Minibinder variants against the cytochrome c oxidase copper chaperone

The target was the cytochrome c oxidase copper chaperone from Sauria, a small protein that helps deliver copper for assembly of the oxidase.

Target sequence: MSSVAAASCDGKGAGEAAGEAKKPLKPCCACPETKKARDACIIEKGEENCGHLIEAHKECMRALGFKI

Starting 80-residue minibinder: SEIIDLIEQVIDEAEEQIKEVEGLDQEPLILEAQFKLDILKELKKRYKENPSIDSKKILKIVDKFRDRIIDLVKEIRAQN

The two are predicted to dock like this:
Amino acid sequence: MSSVAAASCDGKGAGEAAGEAKKPLKPCCACPETKKARDACIIEKGEENCGHLIEAHKECMRALGFKI
Amino acid sequence: SEIIDLIEQVIDEAEEQIKEVEGLDQEPLILEAQFKLDILKELKKRYKENPSIDSKKILKIVDKFRDRIIDLVKEIRAQN
């Protein structure tokens, strides 16, 4: 896996996961919908109240091939 | 703002620490640290957009996540 810049996830690259079964996406850009929900919940309610959203994002990452 | 400067400093430190261990074969722990870093970046963005957010709440999250990233990086190094 060639490390591209660990840079911005501002919509460069895939914009969203291009599909399933592949792991070319940068982690910060993978699964943007579950990432957005997780981040909002943690900031607003605290991490201890967001376990379900944290796990949902991890499940999406695993589907893309990330070892999480 | 002093709070934004602090968050940026924590982000910069975390990026450096994670970069030093990204080459190690510890993808699960590295991803956990990157998730914390992502949230710090989102926190900075939200505070810049709405500075009326309770700064005490912001600082608690920043401090907690900084400590967790430090612990994750230490664990990654200890396993390699």
């Amino acid at each position: 896996m060639s490390s591209v810049a660990a840079a911005s996830c501002d919509g460069k690259g895939a914009g969203e996961a291009a599909g399933e079964a592949k792991k070319p996406l940068k982690p910060c850009c993978a699964c943007p919908e579950t990432k957005k929900a997780r981040d909002a919940c943690i900031i607003e309610k605290g991490e201890e109240n967001c376990g379900h959203l944290i796990e949902a994002h991890k499940e999406c990452m695993r589907a893309l091939g990330f070892k999480i | 703002s002093e709070i934004i400067d602090l968050i940026e400093q924590v982000i910069d430190e975390a990026e450096e620490q994670i970069k030093e261990v990204e080459g190690l074969d510890q993808e699960p722990l590295i991803l956990e640290a990157q998730f914390k870093l992502d949230i710090l970046k989102e926190l900075k963005k939200r505070y810049k957009e709405n500075p009326s957010i309770d700064s005490k709440k912001i600082l608690k999250i920043v401090d907690k996540f900084r400590d967790r990233i430090i612990d994750l990086v230490k664990e990654i190094r200890a396993q390699n």

The site ran across the target's helices, from Pro27 to Met61, and took in loop residues including Lys23, Glu47 and the tail from Phe66 to Ile68. The binder faced it with its second and third helices. All structures and binding effects here were calculated, and would need experiments to confirm them. Each variant was made from the best design so far, called the reference, and compared with it.

E27M/K64H gave a predicted loss. Binder Glu27, on the second helix, had formed a salt bridge with target Lys23 and a hydrogen bond to the backbone of target Lys67, and methionine kept neither. On the third helix, His64 only grazed target Glu47, with which the lysine had paired. Either missing charge could have contributed.

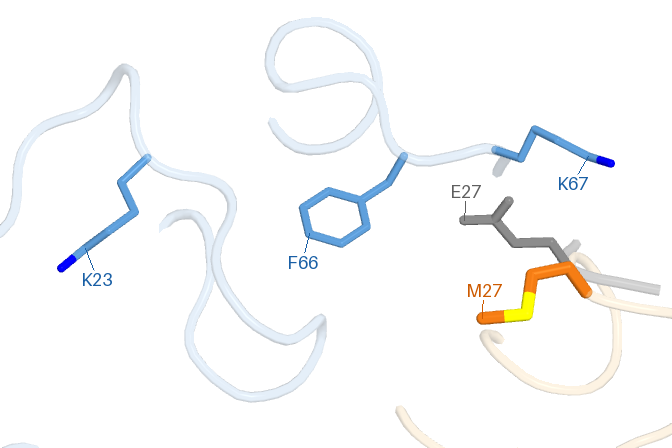
E27M near target Lys23, Phe66 and Lys67, with the old side chain gray, the new one orange and target residues blue. Dashes in these pictures mark polar contacts in a single prediction; the discussion ignores those that don't recur across predictions.

L31R/E32K was strongly disfavored by the calculation, which found no reliable bound arrangement. Binder Leu31 had rested against target Pro27, Phe66 and Ile68, while its neighbor Glu32 paired with target Lys58. Positive charges facing a hydrophobic patch and a lysine were plausibly a poor match, though there were no dependable new contacts to inspect.

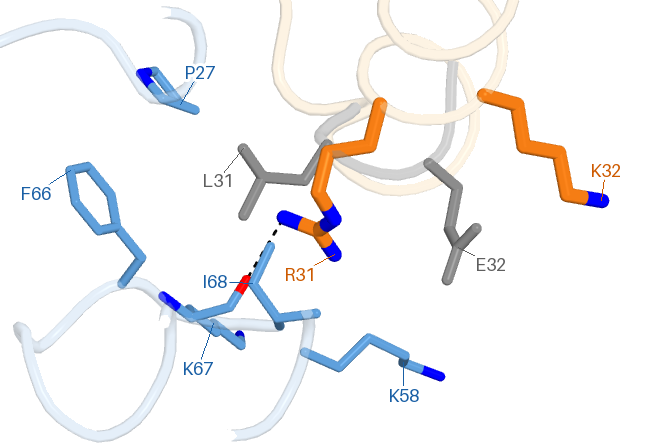
L31R/E32K with target Pro27, Lys58, Phe66, Lys67 and Ile68.

E32Y/R68K left the prediction about level, and the reference stayed. Tyr32 gave up target Lys58 and Ile68 and merely brushed Glu47, while binder Lys68 dropped the arginine's salt bridge to that glutamate. Binder Phe35 traded target His57, Met61 and Ile68 for Ile42. Neither salt bridge appeared essential.

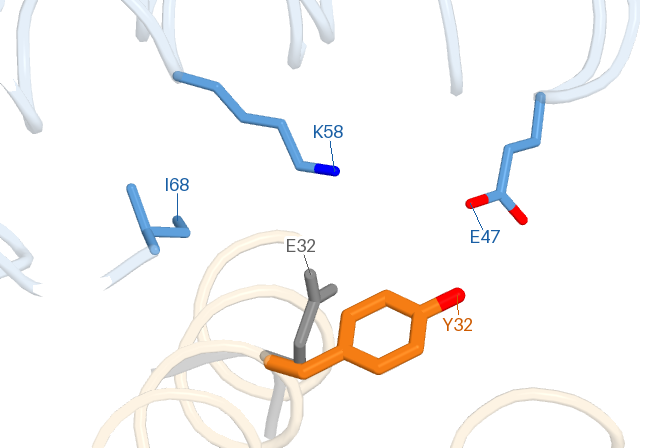
E32Y with target Glu47, Lys58 and Ile68.

E22Y/D38T came out as a predicted loss. Binder position 22, in a loop, had hardly reached the target, and tyrosine found no lasting contact. On the second helix, Thr38 stayed against target Lys35 but lost Cys28, and lacked aspartate's complementary charge. Binder Glu27 also lost its backbone hydrogen bond, and Glu32 came near the like-charged target Glu47.

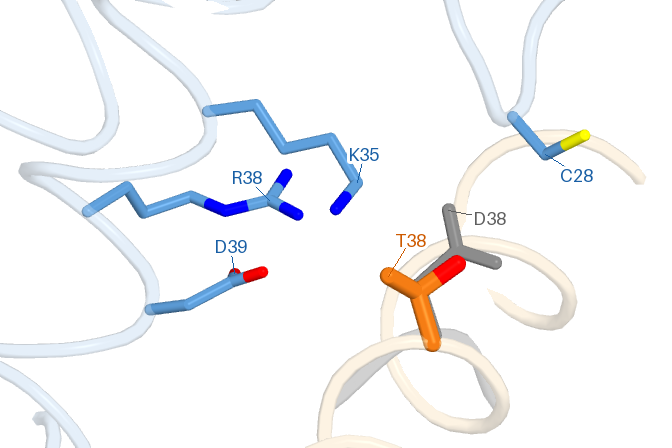
D38T with target Cys28, Lys35, Arg38 and Asp39.

The calculation disfavored D38S/E42R. Binder Arg42 lay against target Asp39 and Ile43, removing the glutamate's like-charge encounter with Asp39. The small Ser38, however, left target Cys28 and scarcely reached Lys35, and binder Glu27 again lost its hydrogen bond. Those losses may have outweighed any electrostatic relief.

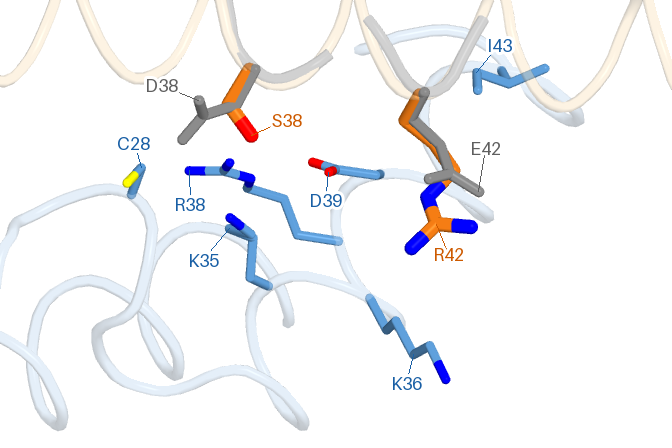
D38S/E42R with target Cys28, Lys35, Arg38, Asp39 and Ile43.

P28A/I39V produced a predicted gain and became the reference. Both swaps lay on the second helix. Ala28 touched target Lys67 more lightly than proline had, and Val39 still met target Ile42. Binder Asp38 gained a salt bridge with target Lys35, and binder Phe35 exchanged target His57 for Ile42 and Ile54, although Glu32 lost its partners. The smaller side chains may have let the helix settle differently.

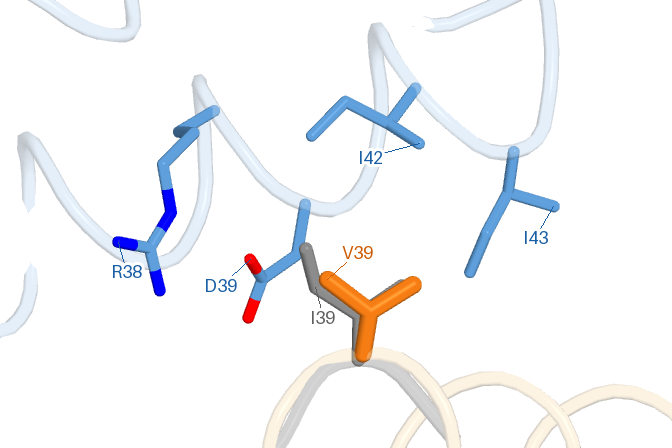
I39V with target Arg38, Asp39, Ile42 and Ile43.

L31I/R46M brought a large predicted loss. Binder Ile31 kept the leucine's hydrophobic partners and added target Met61. Further along the helix, Arg46 had lain over target Ala40 and Ile43 and formed a salt bridge with Glu44, whereas methionine retained only Ile43. That lost pairing seemed the likelier cause.

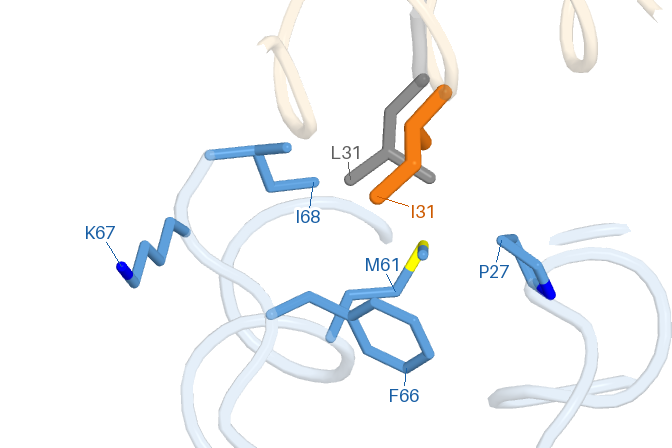
L31I with target Pro27, Met61, Phe66, Lys67 and Ile68.

Q34I/K56R was favored by the calculation, and both swaps were carried forward. Binder Gln34 had only skimmed target Pro27, but isoleucine settled against it, a sensible nonpolar partner for the proline ring. Position 56, on the third helix, had no consistent contact before or after. Binder Glu32 recovered target Lys58 and Ile68, and Phe35 returned from target Ile42 and Ile54 to His57. The new packing was a plausible explanation, though the swaps were not tested apart.

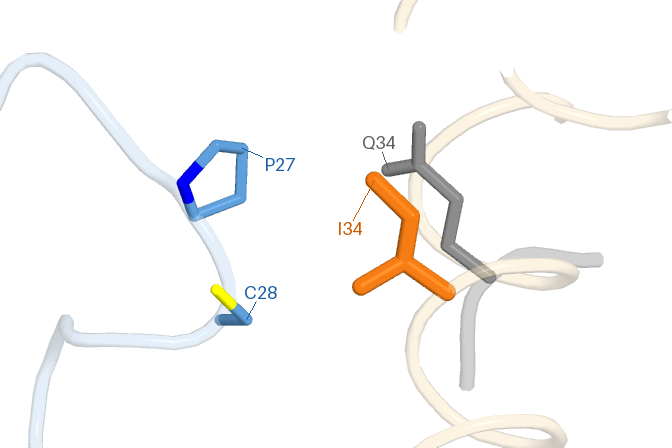
Q34I with target Pro27 and Cys28.

F65H/Q79N yielded a predicted gain and replaced the reference. On the third helix, Phe65 had by then only grazed target Ile42 and Glu47, and histidine grazed Ile42 alone. Neither residue at binder position 79 engaged the target. Binder Phe35 picked up target Lys58, but the contacts otherwise did little to explain the result.

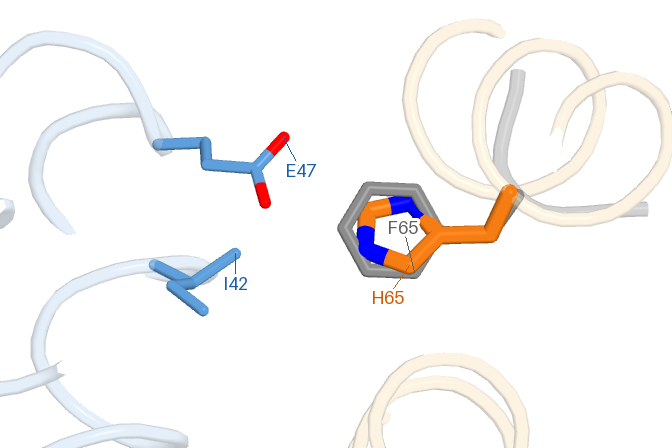
F65H with target Ile42 and Glu47.

E27N/F35Y led to a large predicted loss. Binder Phe35 had nestled among target Arg38, His57, Lys58, Met61 and Ile68. Tyrosine kept Arg38 but turned toward Ile42 and Ile54, hydrogen bonding to Glu47, and the binder shifted on the target. Its hydroxyl may have been ill suited to the original pocket. Binder Asn27 also lacked the glutamate's links to target Lys23 and the Lys67 backbone.

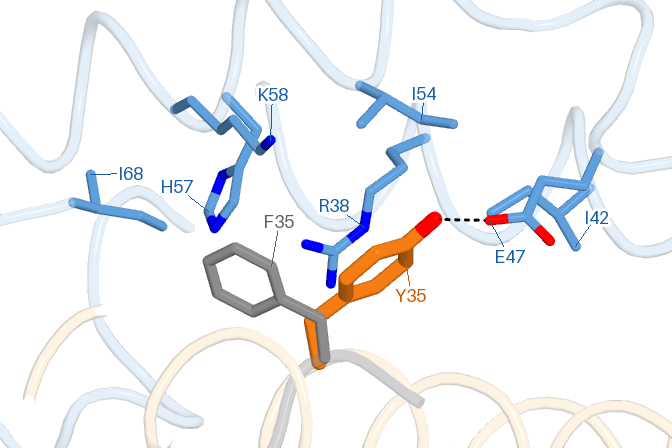
F35Y with target Arg38, Ile42, Glu47, Ile54, His57, Lys58 and Ile68.

F35L/D38S was heavily disfavored. Binder Leu35 reached only target His57 and Ile68, suggesting that it underfilled the pocket. Binder Asp38 had made salt bridges with target Lys35 and Arg38, and serine offered just a hydrogen bond to Arg38 and contact with Cys28. Binder Glu27 lost its polar links as well.

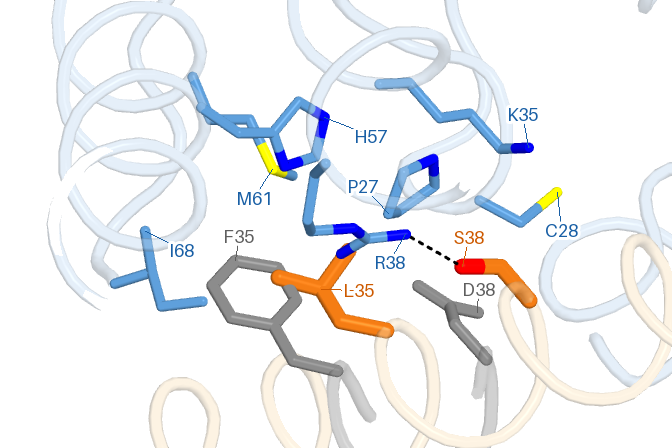
F35L/D38S with target residues including Cys28, Lys35, Arg38, His57 and Ile68.

For E42D/R46W, the predicted loss was large. The shorter binder Asp42 no longer reached target Ile43 and held its charge close to target Asp39. Trp46 kept Ile43 but lost target Ala40 and the Glu44 salt bridge. As with methionine, a nonpolar side chain here seemed a poor substitute for arginine.

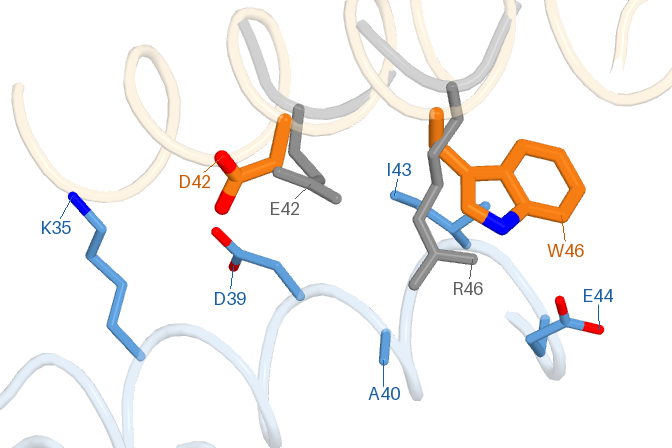
E42D/R46W with target Lys35, Asp39, Ala40, Ile43 and Glu44.

A28P/L31I made no appreciable predicted difference and was not kept. In the reference, the backbone of binder Ala28 hydrogen bonded to that of target Lys67; proline, which has no amide hydrogen, simply leaned on that residue. Ile31 preserved contact with target Pro27, Phe66 and Ile68, though binder Glu27 lost its salt bridge. This tolerance of isoleucine pointed further toward R46M as the trouble in L31I/R46M.

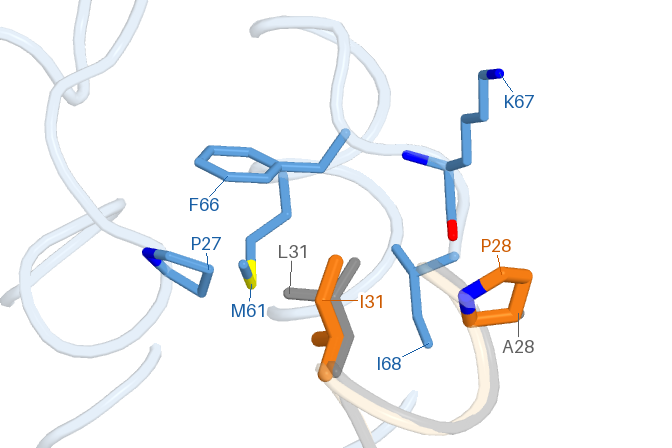
A28P/L31I with target Pro27, Met61, Phe66, Lys67 and Ile68.

The calculation strongly disfavored E27K/K36H. Binder Lys27 put a positive charge near target Lys23 and Lys67 and made neither of the glutamate's polar links. His36, also on the second helix, lost the lysine's salt bridge to target Glu47. Binder Arg68 took up that glutamate, apparently without making up the difference.

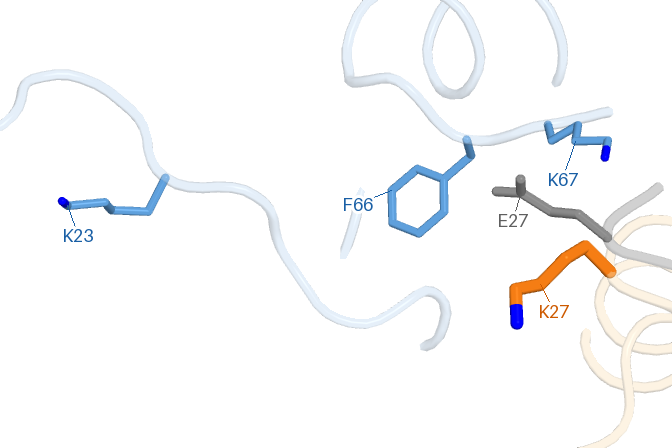
E27K with target Lys23, Phe66 and Lys67.

F35L/R77L resulted in a large predicted loss. Binder Leu35 held target Met61 and Ile68 but lost Arg38, His57 and Lys58. Position 77, on the third helix, had no regular target contact with either side chain, so the missing aromatic ring was the more probable cause.

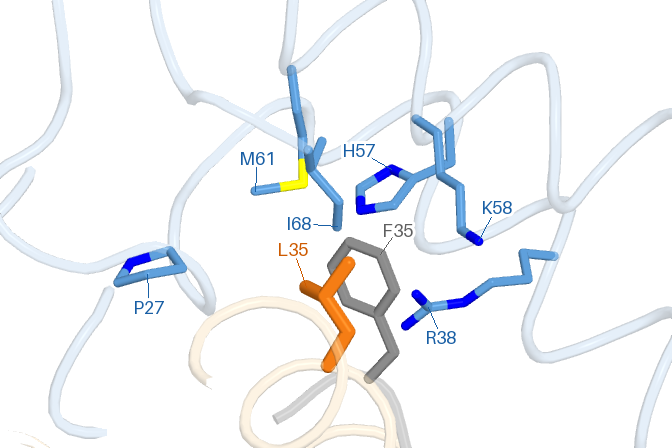
F35L with target Pro27, Arg38, His57, Lys58, Met61 and Ile68.

D12I/F35V was also sharply disfavored. Position 12, on the binder's first helix, stayed clear of the target, while Val35 retained only target Met61. The binder moved, losing the Glu27 hydrogen bond and the Glu32 salt bridge. Valine was probably too short to hold the helix in place.

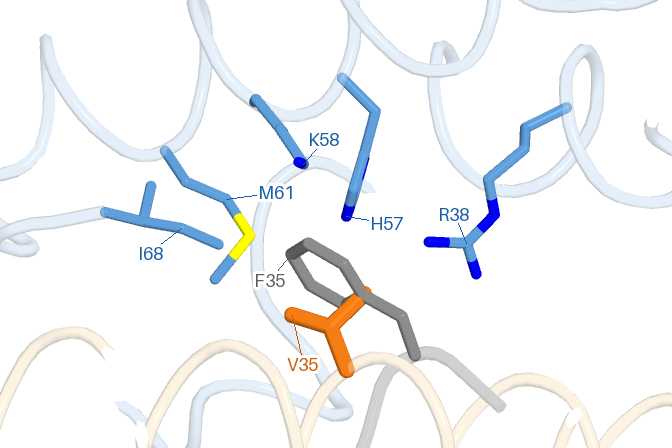
F35V with target Arg38, His57, Lys58, Met61 and Ile68.

With I34V/F35Y came a large predicted loss. Binder Val34 no longer reached target Pro27. Tyr35 again lay against target Arg38, Ile42 and Ile54 and hydrogen bonded to Glu47, leaving the rest of the pocket behind. Seeing this alongside different companion swaps suggested that tyrosine itself drove the rearrangement.

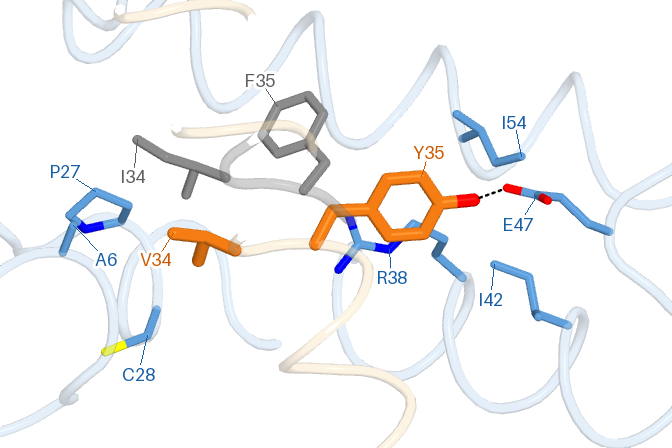
I34V/F35Y with target residues including Pro27, Arg38, Ile42, Glu47 and Ile54.

E27L/A28D was strongly disfavored in the calculation. Binder Leu27 touched target Pro27 in place of the links to Lys23 and Lys67. Asp28 lost alanine's backbone hydrogen bond and only brushed target Lys67 and Ile68, so moving the negative charge along by a residue did not seem to replace Glu27. Binder Leu31 also lost target Phe66.

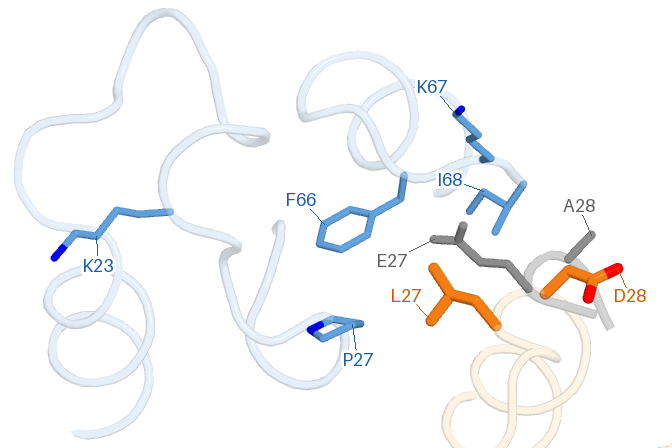
E27L/A28D with target Lys23, Pro27, Phe66, Lys67 and Ile68.

E15D/F35W showed a large predicted loss. Position 15, on the binder's first helix, remained outside the interface. Trp35 lay against target Arg38, Ile42, Glu47 and Ile54 and hydrogen bonded to Asp39. The binder shifted, breaking its salt bridges to target Lys58 and Arg38. The larger ring presumably could not fit where phenylalanine had.

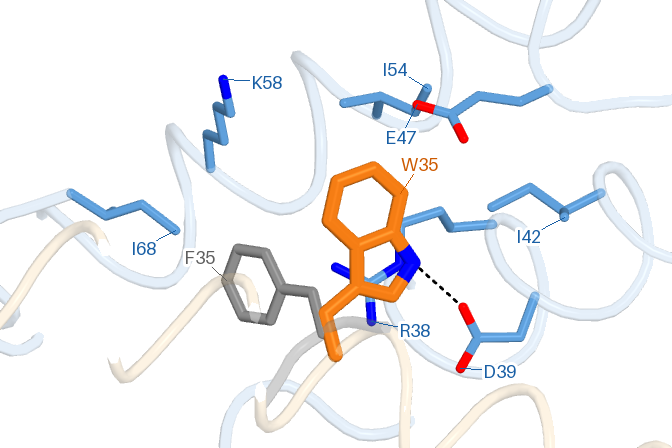
F35W with target Arg38, Asp39, Ile42, Glu47, Ile54, Lys58 and Ile68.

The best design overall carried P28A/Q34I/I39V/K56R/F65H/Q79N. It showed a large predicted gain over the start, and its interface was modelled with confidence.

Final sequence: SEIIDLIEQVIDEAEEQIKEVEGLDQEALILEAIFKLDVLKELKKRYKENPSIDSRKILKIVDKHRDRIIDLVKEIRANN

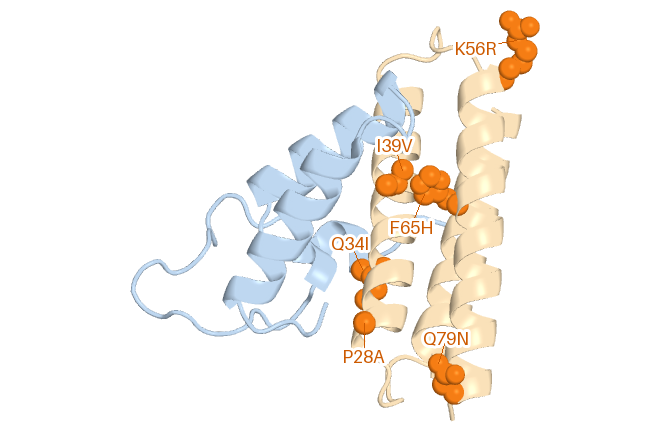
The final complex, with the target pale blue, the binder pale orange and the side chains that differ from the start as orange spheres.

The predictions favored a hydrophobic center on the binder's second helix. Phe35 filled the pocket lined by target Arg38, His57, Lys58, Met61 and Ile68, and every variant that made it smaller, larger or more polar fared much worse. Position 31 suited leucine or isoleucine against target Pro27, Phe66 and Ile68. Isoleucine at 34 and valine at 39, each introduced with another swap, covered target Pro27 and Ile42 respectively.

Around that center, the calculation favored complementary charges: binder Glu27 by target Lys23 and the Lys67 backbone, binder Asp38 by target Lys35 and Arg38, and binder Arg46 by target Glu44. Binder Lys36 and Lys64 both paired with target Glu47, with less clear evidence for their individual value, while Glu32 and Arg68 appeared more dispensable. Since all swaps came in pairs, these preferences remained inferences. The changes to avoid, by prediction, were replacing Phe35, removing the charges at 27, 38 or 46, and placing positive side chains together at 31 and 32.